Nanobody substitutions against a DUF2533 family protein

The target is a DUF2533 family protein from Bacillaceae.

Target sequence: MSVHQAISGQIEKRLLKEKEFLALDLRREEAIEETLTQAKKDPGEISVQRINQITKEMNQIAAQYRFPQRKNVTKEMIQSYINRKS

Starting nanobody sequence: QVQLVESGGGLVQAGGSLTLSCVASGRSLRFYAMGWFRQAPGKEREFVAAISSSGGSTNYADSVKGRFTISRDDAKNTVYLQMNSLKPEETAVYYCAANTFGPFGTDSSQYDYWGQGTQVTVSS

This is the structural model for those sequences.
Amino acid sequence: MSVHQAISGQIEKRLLKEKEFLALDLRREEAIEETLTQAKKDPGEISVQRINQITKEMNQIAAQYRFPQRKNVTKEMIQSYINRKS
Amino acid sequence: QVQLVESGGGLVQAGGSLTLSCVASGRSLRFYAMGWFRQAPGKEREFVAAISSSGGSTNYADSVKGRFTISRDDAKNTVYLQMNSLKPEETAVYYCAANTFGPFGTDSSQYDYWGQGTQVTVSS
């Protein structure tokens, strides 16, 4: 294997992991939107578990490839957002 | 480490328009949700607009809805704020910021990286 082929393989693997990370990020955005919608209907029943499971998966990739880590979303953040929107 | 630099501020008459730009270096903006904040003299920094990392979701302060538009061009590593129908009370230093939560981040504490700001002055 040439040095050129080895470098191309590493670049290709990183691009695939970037695609995976961004696909997970889109799923996380969807989970946040679903959570906001449900919280508007029932503010007493906010769950961030699905959001933060996706966050955990993303952060495993981010740690390996040095992508930016995602922060966990808290129930307080969801409540604060709903309280500000009219 | 991402560094953010705002530009496009200046003096404009009431009713006028400006486009602010925020150019990032050090890392691709595709990984970040981006926001614009502003701070008038003697006031606290306030949320203006945010855009998700995908570009699919936007959020605006009620005071600017319909007049301001946030957008992103990830190929240029740049985020924009188009400001139309500007009012004197919108005189402020405008800041670009990056976060990892998504477009619902309206609190400045949710943003990890900040630009130095660009002055917008709207005269009557």

All structures here are models, and the effects on binding estimated from them have not been tested by experiment.

The first variant carried Q110E in the binder's CDR3 (numbering runs sequentially along each chain). Q110 had only grazed the target's K71 and M77. Predicted affinity was essentially unchanged, and the starting design remained the running best. E110 made no lasting contact, so its charge apparently found little use, even near a lysine.

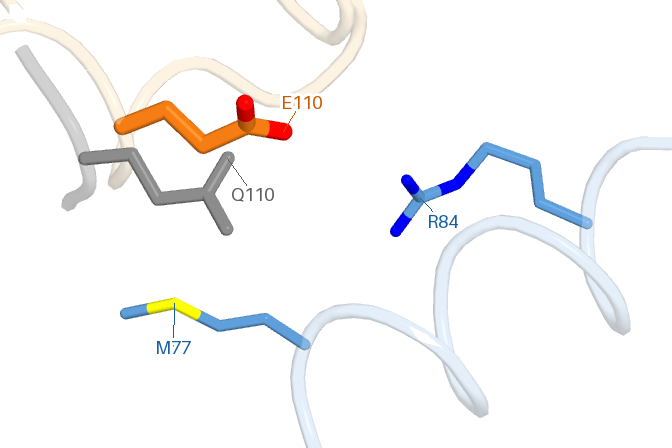
Q110E is shown with target M77 and R84, with the old side chain gray, the new one orange and target residues blue. In every panel, a dashed line is a polar contact in that particular model; the text goes by what most predictions agree on, which may be fewer bonds.

F31L changed a CDR1 residue whose ring lay against the target's E18, F21, F67 and P68 and whose backbone hydrogen-bonded to R70. Predicted affinity fell. The complex could not be modeled reliably, but leucine may cover this largely nonpolar patch less well than a flat ring.

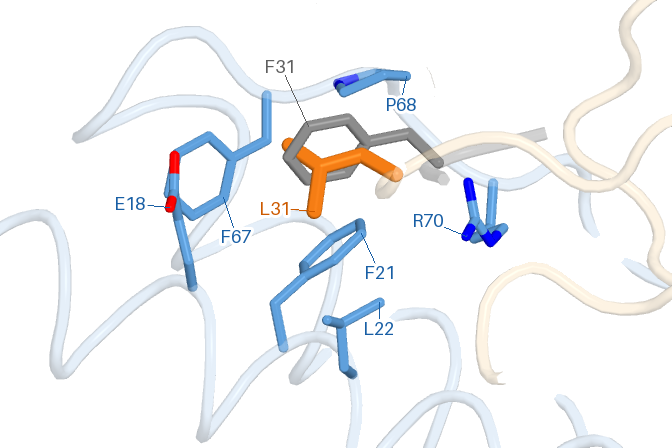
F31L is shown with target E18, F21, L22, F67, P68 and R70.

F31D replaced the same ring, in the same patch, with aspartate. This variant was predicted to bind far worse, and its placement was uncertain. A short carboxylate would give up nonpolar contact, be costly to shield from water, and bring negative charge near the target's E18.

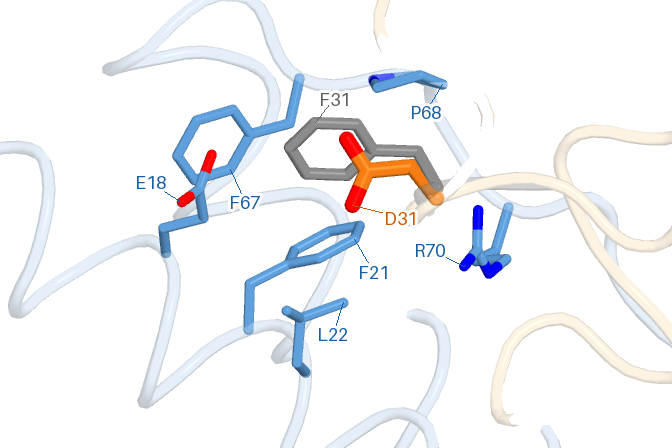
F31D, laid onto the earlier design's pose, is shown with target E18, F21, L22, F67, P68 and R70.

In CDR3, F104D replaced a phenylalanine that rested on the target's I32, V73 and Y81. The substitution was computed to be unfavorable. No dependable binding geometry emerged, though these hydrophobic neighbors would presumably offer a charged group little in exchange for the water it lost.

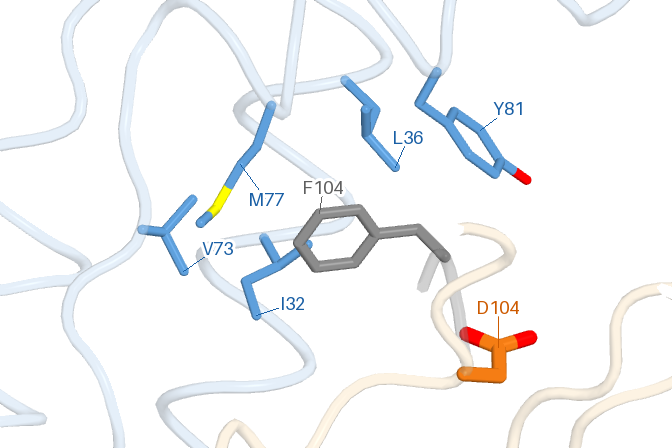
F104D, laid onto the earlier design's pose, is shown with target I32, L36, V73, M77 and Y81.

D107Y altered a CDR3 residue with no persistent target contact. Predicted affinity was lower. Y107 formed a hydrogen bond to the target's S80, and binder P103 came against target I32. These gains do not explain the decline, and they show that added contacts need not improve a prediction.

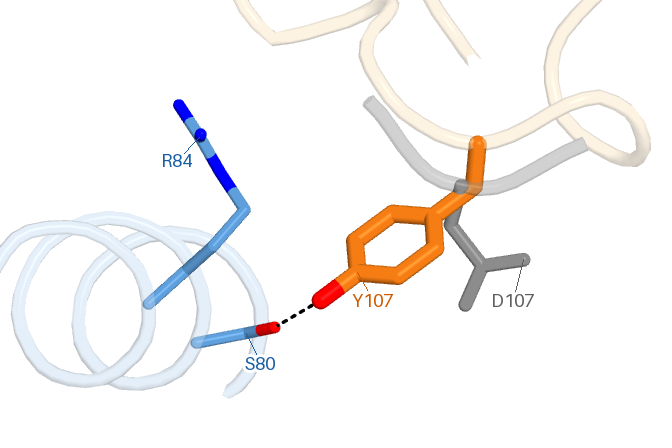
D107Y is shown with target S80 and R84.

T100Q lengthened a CDR3 side chain that sat against the target's Q69 and R70 and hydrogen-bonded to the Q69 backbone. Predicted affinity fell, and the model did not settle on a trustworthy arrangement. Threonine holds its hydroxyl close to the main chain, so glutamine's polar end may reach too far to make the same bond.

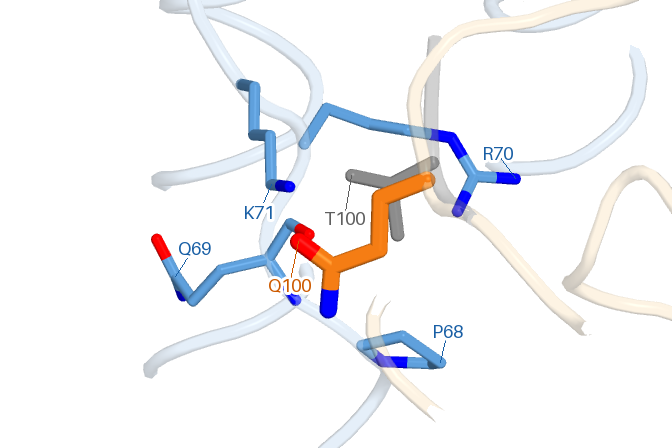
T100Q is shown with target P68, Q69, R70 and K71.

P103A changed a CDR3 proline that had no regular contact with the target. Predicted affinity rose, and this variant became the running best. A103 also stayed clear of the target, but neighboring F104 gained contact with target M77, while binder T106 lost its hydrogen bond to target R84. Removing proline's backbone constraint may have let the loop seat F104 more fully.

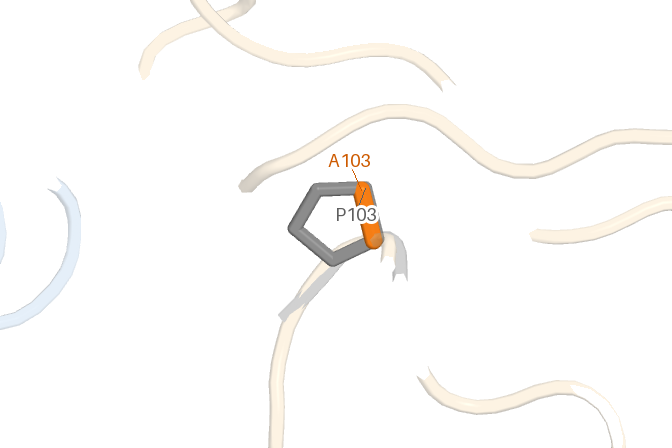
P103A is shown with no target residue close enough to be drawn.

On this new background, F104P replaced the ring that now touched the target's I32, V73, M77, I78 and Y81. Predicted affinity was much lower, with no reliable model of the complex. Proline is probably too short to reach across this hydrophobic surface, and it may also distort CDR3.

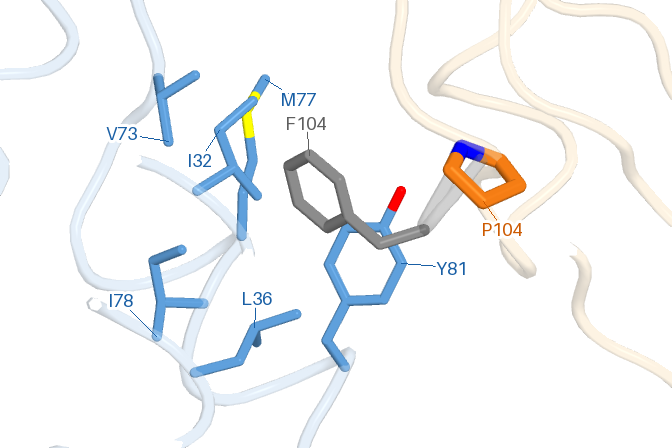
F104P is shown with target I32, L36, V73, M77, I78 and Y81.

F101R changed a CDR3 residue whose side chain lay on the target's K71 and M77 and whose backbone hydrogen-bonded to R28. The substitution was computed to be strongly unfavorable. R101 kept those contacts but placed its positive charge close to that of K71, and binder N59 lost a hydrogen bond to target K85. Repulsion from K71 is the likeliest cause.

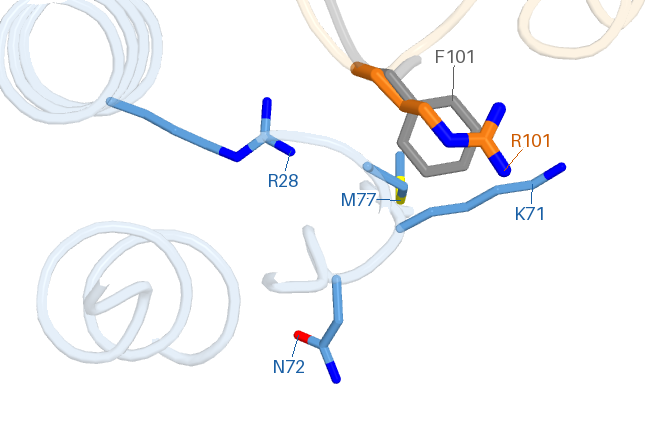
F101R is shown with target R28, K71, N72 and M77.

In CDR1, R30S replaced an arginine that formed a salt bridge with the target's E18 and leaned on L22. The variant was predicted to bind much worse, and its position on the target was unresolved. Serine has neither the charge to pair with E18 nor the length to cover L22, so both interactions were probably lost.

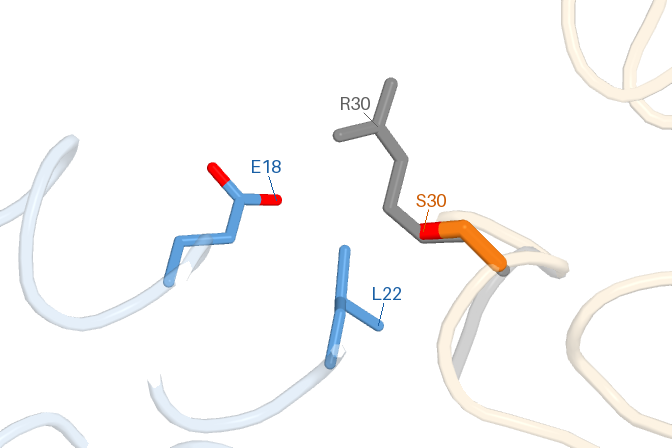
R30S is shown with target E18 and L22.

S53T added a methyl group to a CDR2 serine that hydrogen-bonded to the target's D25 and E29. Predicted affinity fell sharply. T53 pressed against D25 and kept that bond, but lost the one to E29. Elsewhere, binder N59 lost its bond to target K85, and binder F104 lost contact with target V73. The methyl may have kept the hydroxyl from serving both carboxylates.

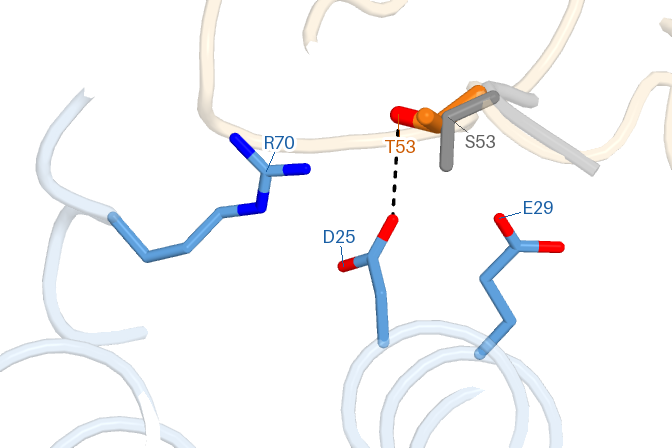
S53T is shown with target D25, E29 and R70.

F31W enlarged the CDR1 ring, which in the running best touched the target's E18, F21, L22, F67 and P68. Predicted affinity was lower. W31 kept all these partners and the backbone bond to target R70, so the contacts offer no explanation. The patch may simply match phenylalanine's size and shape more closely.

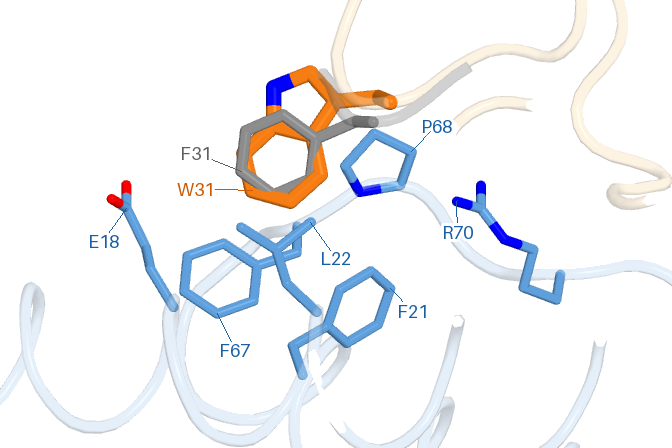
F31W is shown with target E18, F21, L22, F67, P68 and R70.

S54K replaced a CDR2 serine that hydrogen-bonded to the target's E29 through both side chain and backbone. The change was computed to be unfavorable. K54 formed no salt bridge with E29 and merely brushed L22 and L26. Binder S53 also lost its bond to E29, and binder F104 left target V73, although binder T106 regained its bond to target R84. Short, well-placed hydrogen bonds seem to matter more here than opposite charge.

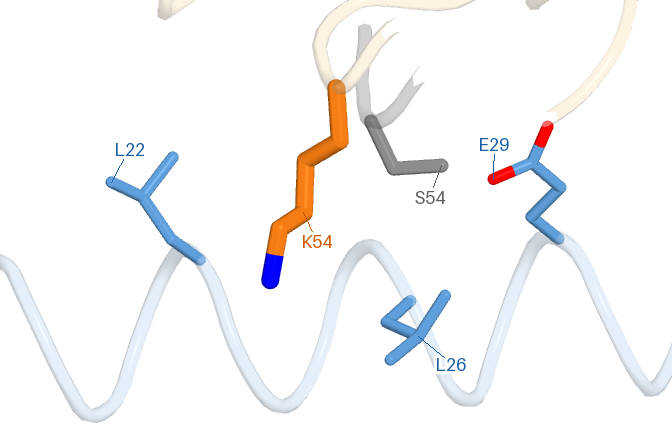
S54K is shown with target L22, L26 and E29.

Q110D returned to the binder glutamine at the fringe of the target's K71 and M77. This variant was predicted to bind worse. D110 only skimmed K71, and binder F104 lost contact with target V73 and M77, while the bond from binder T106 to target R84 reappeared. Since glutamate had been neutral on the starting design, the cost may come from the shorter side chain unsettling CDR3 more than from charge.

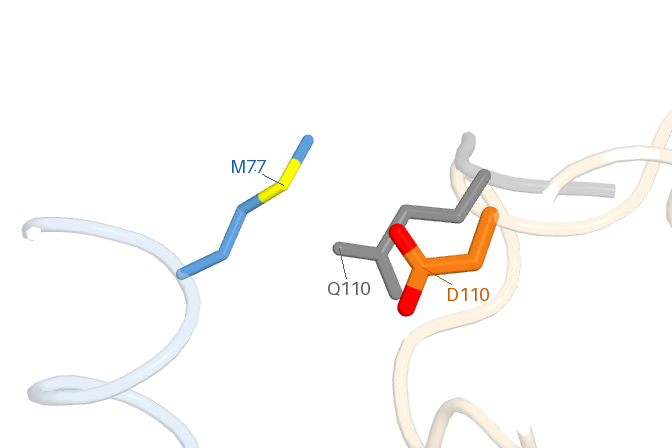
Q110D is shown with target M77.

F101I put a branched aliphatic side chain in place of the binder ring lying on the target's K71 and M77. Predicted affinity was higher, and the running best now carried P103A and F101I. I101 kept both contacts and the backbone bond to target R28. Binder T100 gained a backbone-to-backbone bond with K71 while losing contact with R70, and binder S53 gained a bond to R70. Binder N59 switched its bond from target K85 to Y81, and binder K65 no longer sat near the like-charged K85. A compact, uncharged side chain may let CDR3 lie closer to the target backbone.

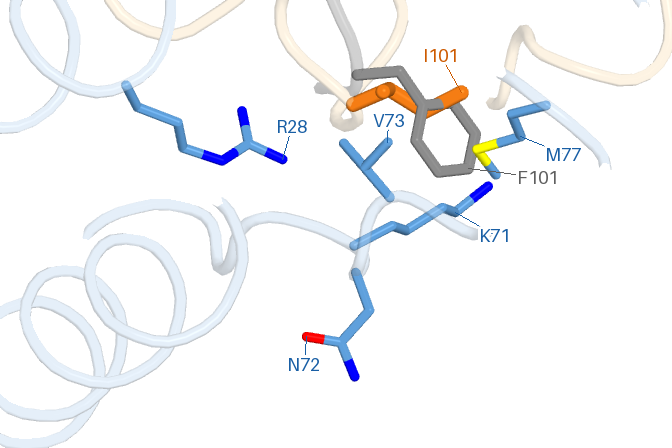
F101I is shown with target R28, K71, N72, V73 and M77.

S53A removed the CDR2 hydroxyl that was now bonded to the target's D25, E29 and R70. Predicted affinity fell. A53 had only glancing contact with them, and binder N59 no longer rested on target Y81. Together with the threonine result, this suggests that the site needs a hydroxyl with no extra bulk beside it.

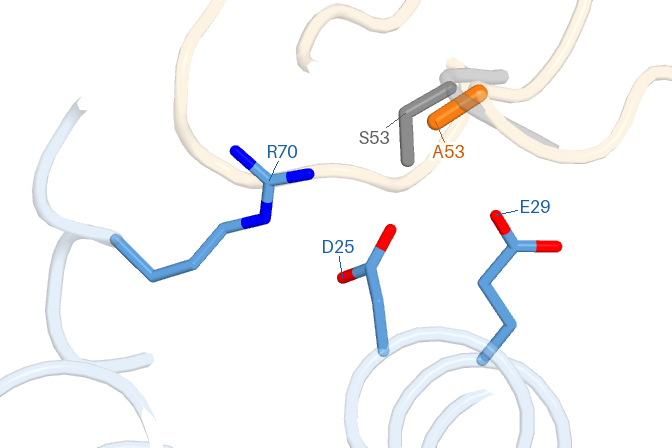
S53A is shown with target D25, E29 and R70.

G56R added a long, basic side chain at a CDR2 glycine that had scarcely reached the target's E29. The substitution was computed to be favorable and joined P103A and F101I in the running best. R56 lay against target L26. Binder F31 picked up contact with target L22, and binder T100 regained contact with R70 and a bond to the Q69 backbone, while binder S53 let go of R70 and binder N59 of Y81. Arginine's aliphatic stem probably covered exposed leucine surface. The nearby acidic E29 and E30 may also suit its charge, although no salt bridge appeared.

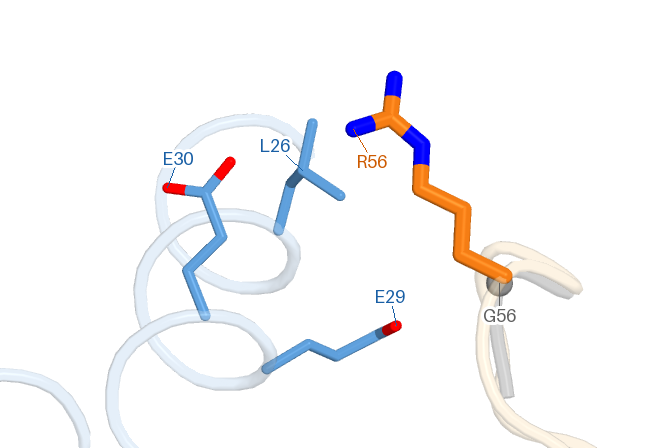
G56R is shown with target L26, E29 and E30.

F104L changed the CDR3 ring that by now spanned the target's I32, L36, V73, M77, I78 and Y81. The variant was predicted to bind worse. L104 still touched I32, M77 and Y81 but no longer reached L36, V73 or I78. Hydrophobic character alone was apparently insufficient without the breadth of the ring.

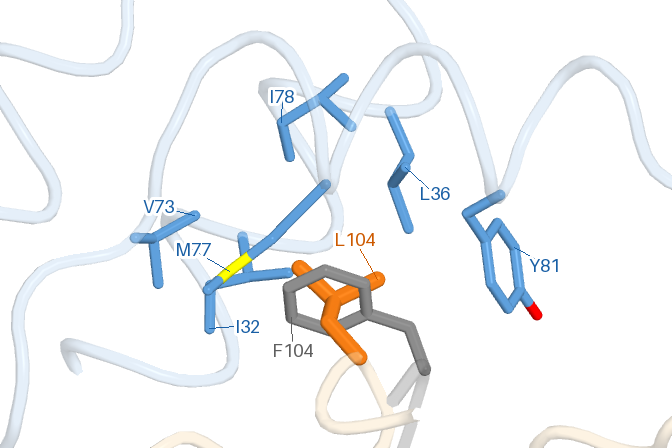
F104L is shown with target I32, L36, V73, M77, I78 and Y81.

F31L was then made in the current running best, where F31 lay against the target's E18, F21, L22, F67 and P68. Predicted affinity was lower, as it had been on the starting design. This time the complex could be modeled, and L31 lost E18 while keeping the other contacts and the backbone bond to target R70. Binder R27, R30 and S53 parted from target P68, L22 and E29, respectively, and new bonds from binder S57 to E29 and binder T106 to R84 did not compensate. Phenylalanine may therefore help position its neighbors as well as fill the patch.

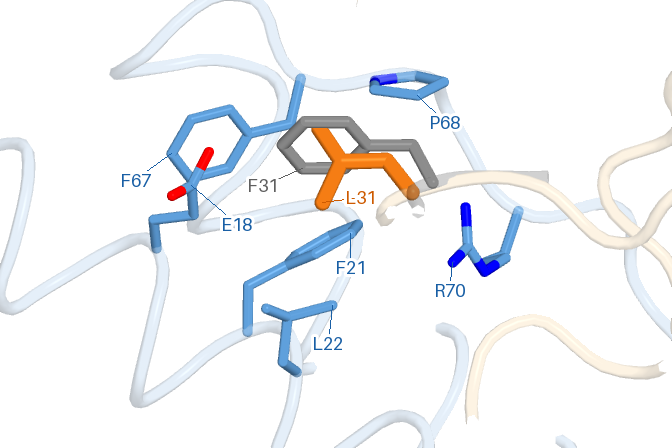
F31L is shown with target E18, F21, L22, F67, P68 and R70.

The best design overall carried G56R, F101I and P103A. It was predicted to bind far better than the starting nanobody, and its interface was modeled with confidence.

Final nanobody sequence: QVQLVESGGGLVQAGGSLTLSCVASGRSLRFYAMGWFRQAPGKEREFVAAISSSGRSTNYADSVKGRFTISRDDAKNTVYLQMNSLKPEETAVYYCAANTIGAFGTDSSQYDYWGQGTQVTVSS

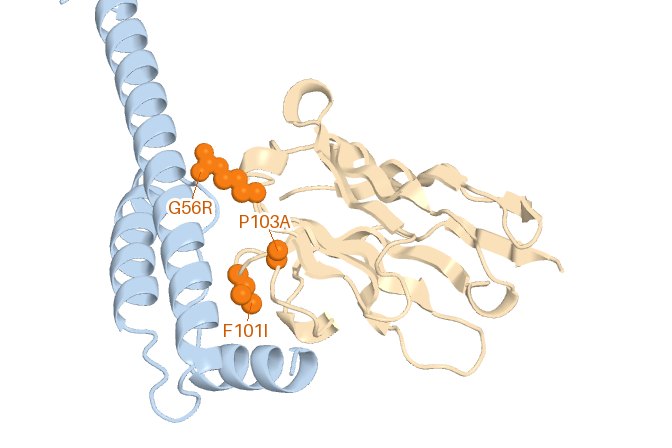
The whole final complex is shown with the target pale blue, the binder pale orange and the side chains that differ from the start as orange spheres.

The predictions favor a binder with phenylalanine on both of the target's hydrophobic patches: F31 on the one around F21, L22, F67 and P68, and F104 on the one formed by I32, L36, V73, M77, I78 and Y81. Smaller or acidic replacements lowered predicted affinity at both positions, as did the larger tryptophan at 31. Around these anchors, the models favor binder R30 paired with target E18, small serines at 53 and 54 bonding to the acidic D25 and E29, and T100 against the target's Q69 to K71 loop. The salt bridge from binder D112 to target K71 was present in both the starting and final models but was never varied.

The predicted gains came from compact, nonpolar isoleucine at binder position 101, alanine in place of proline at 103, and arginine at 56 reaching target L26. The predictions argue against positive charge at 101 beside target K71, added bulk at 53 or 54, loss of the hydroxyl at 53, and a longer side chain at 100. At the binder's periphery, they give no support to tyrosine at 107 or an acidic residue at 110.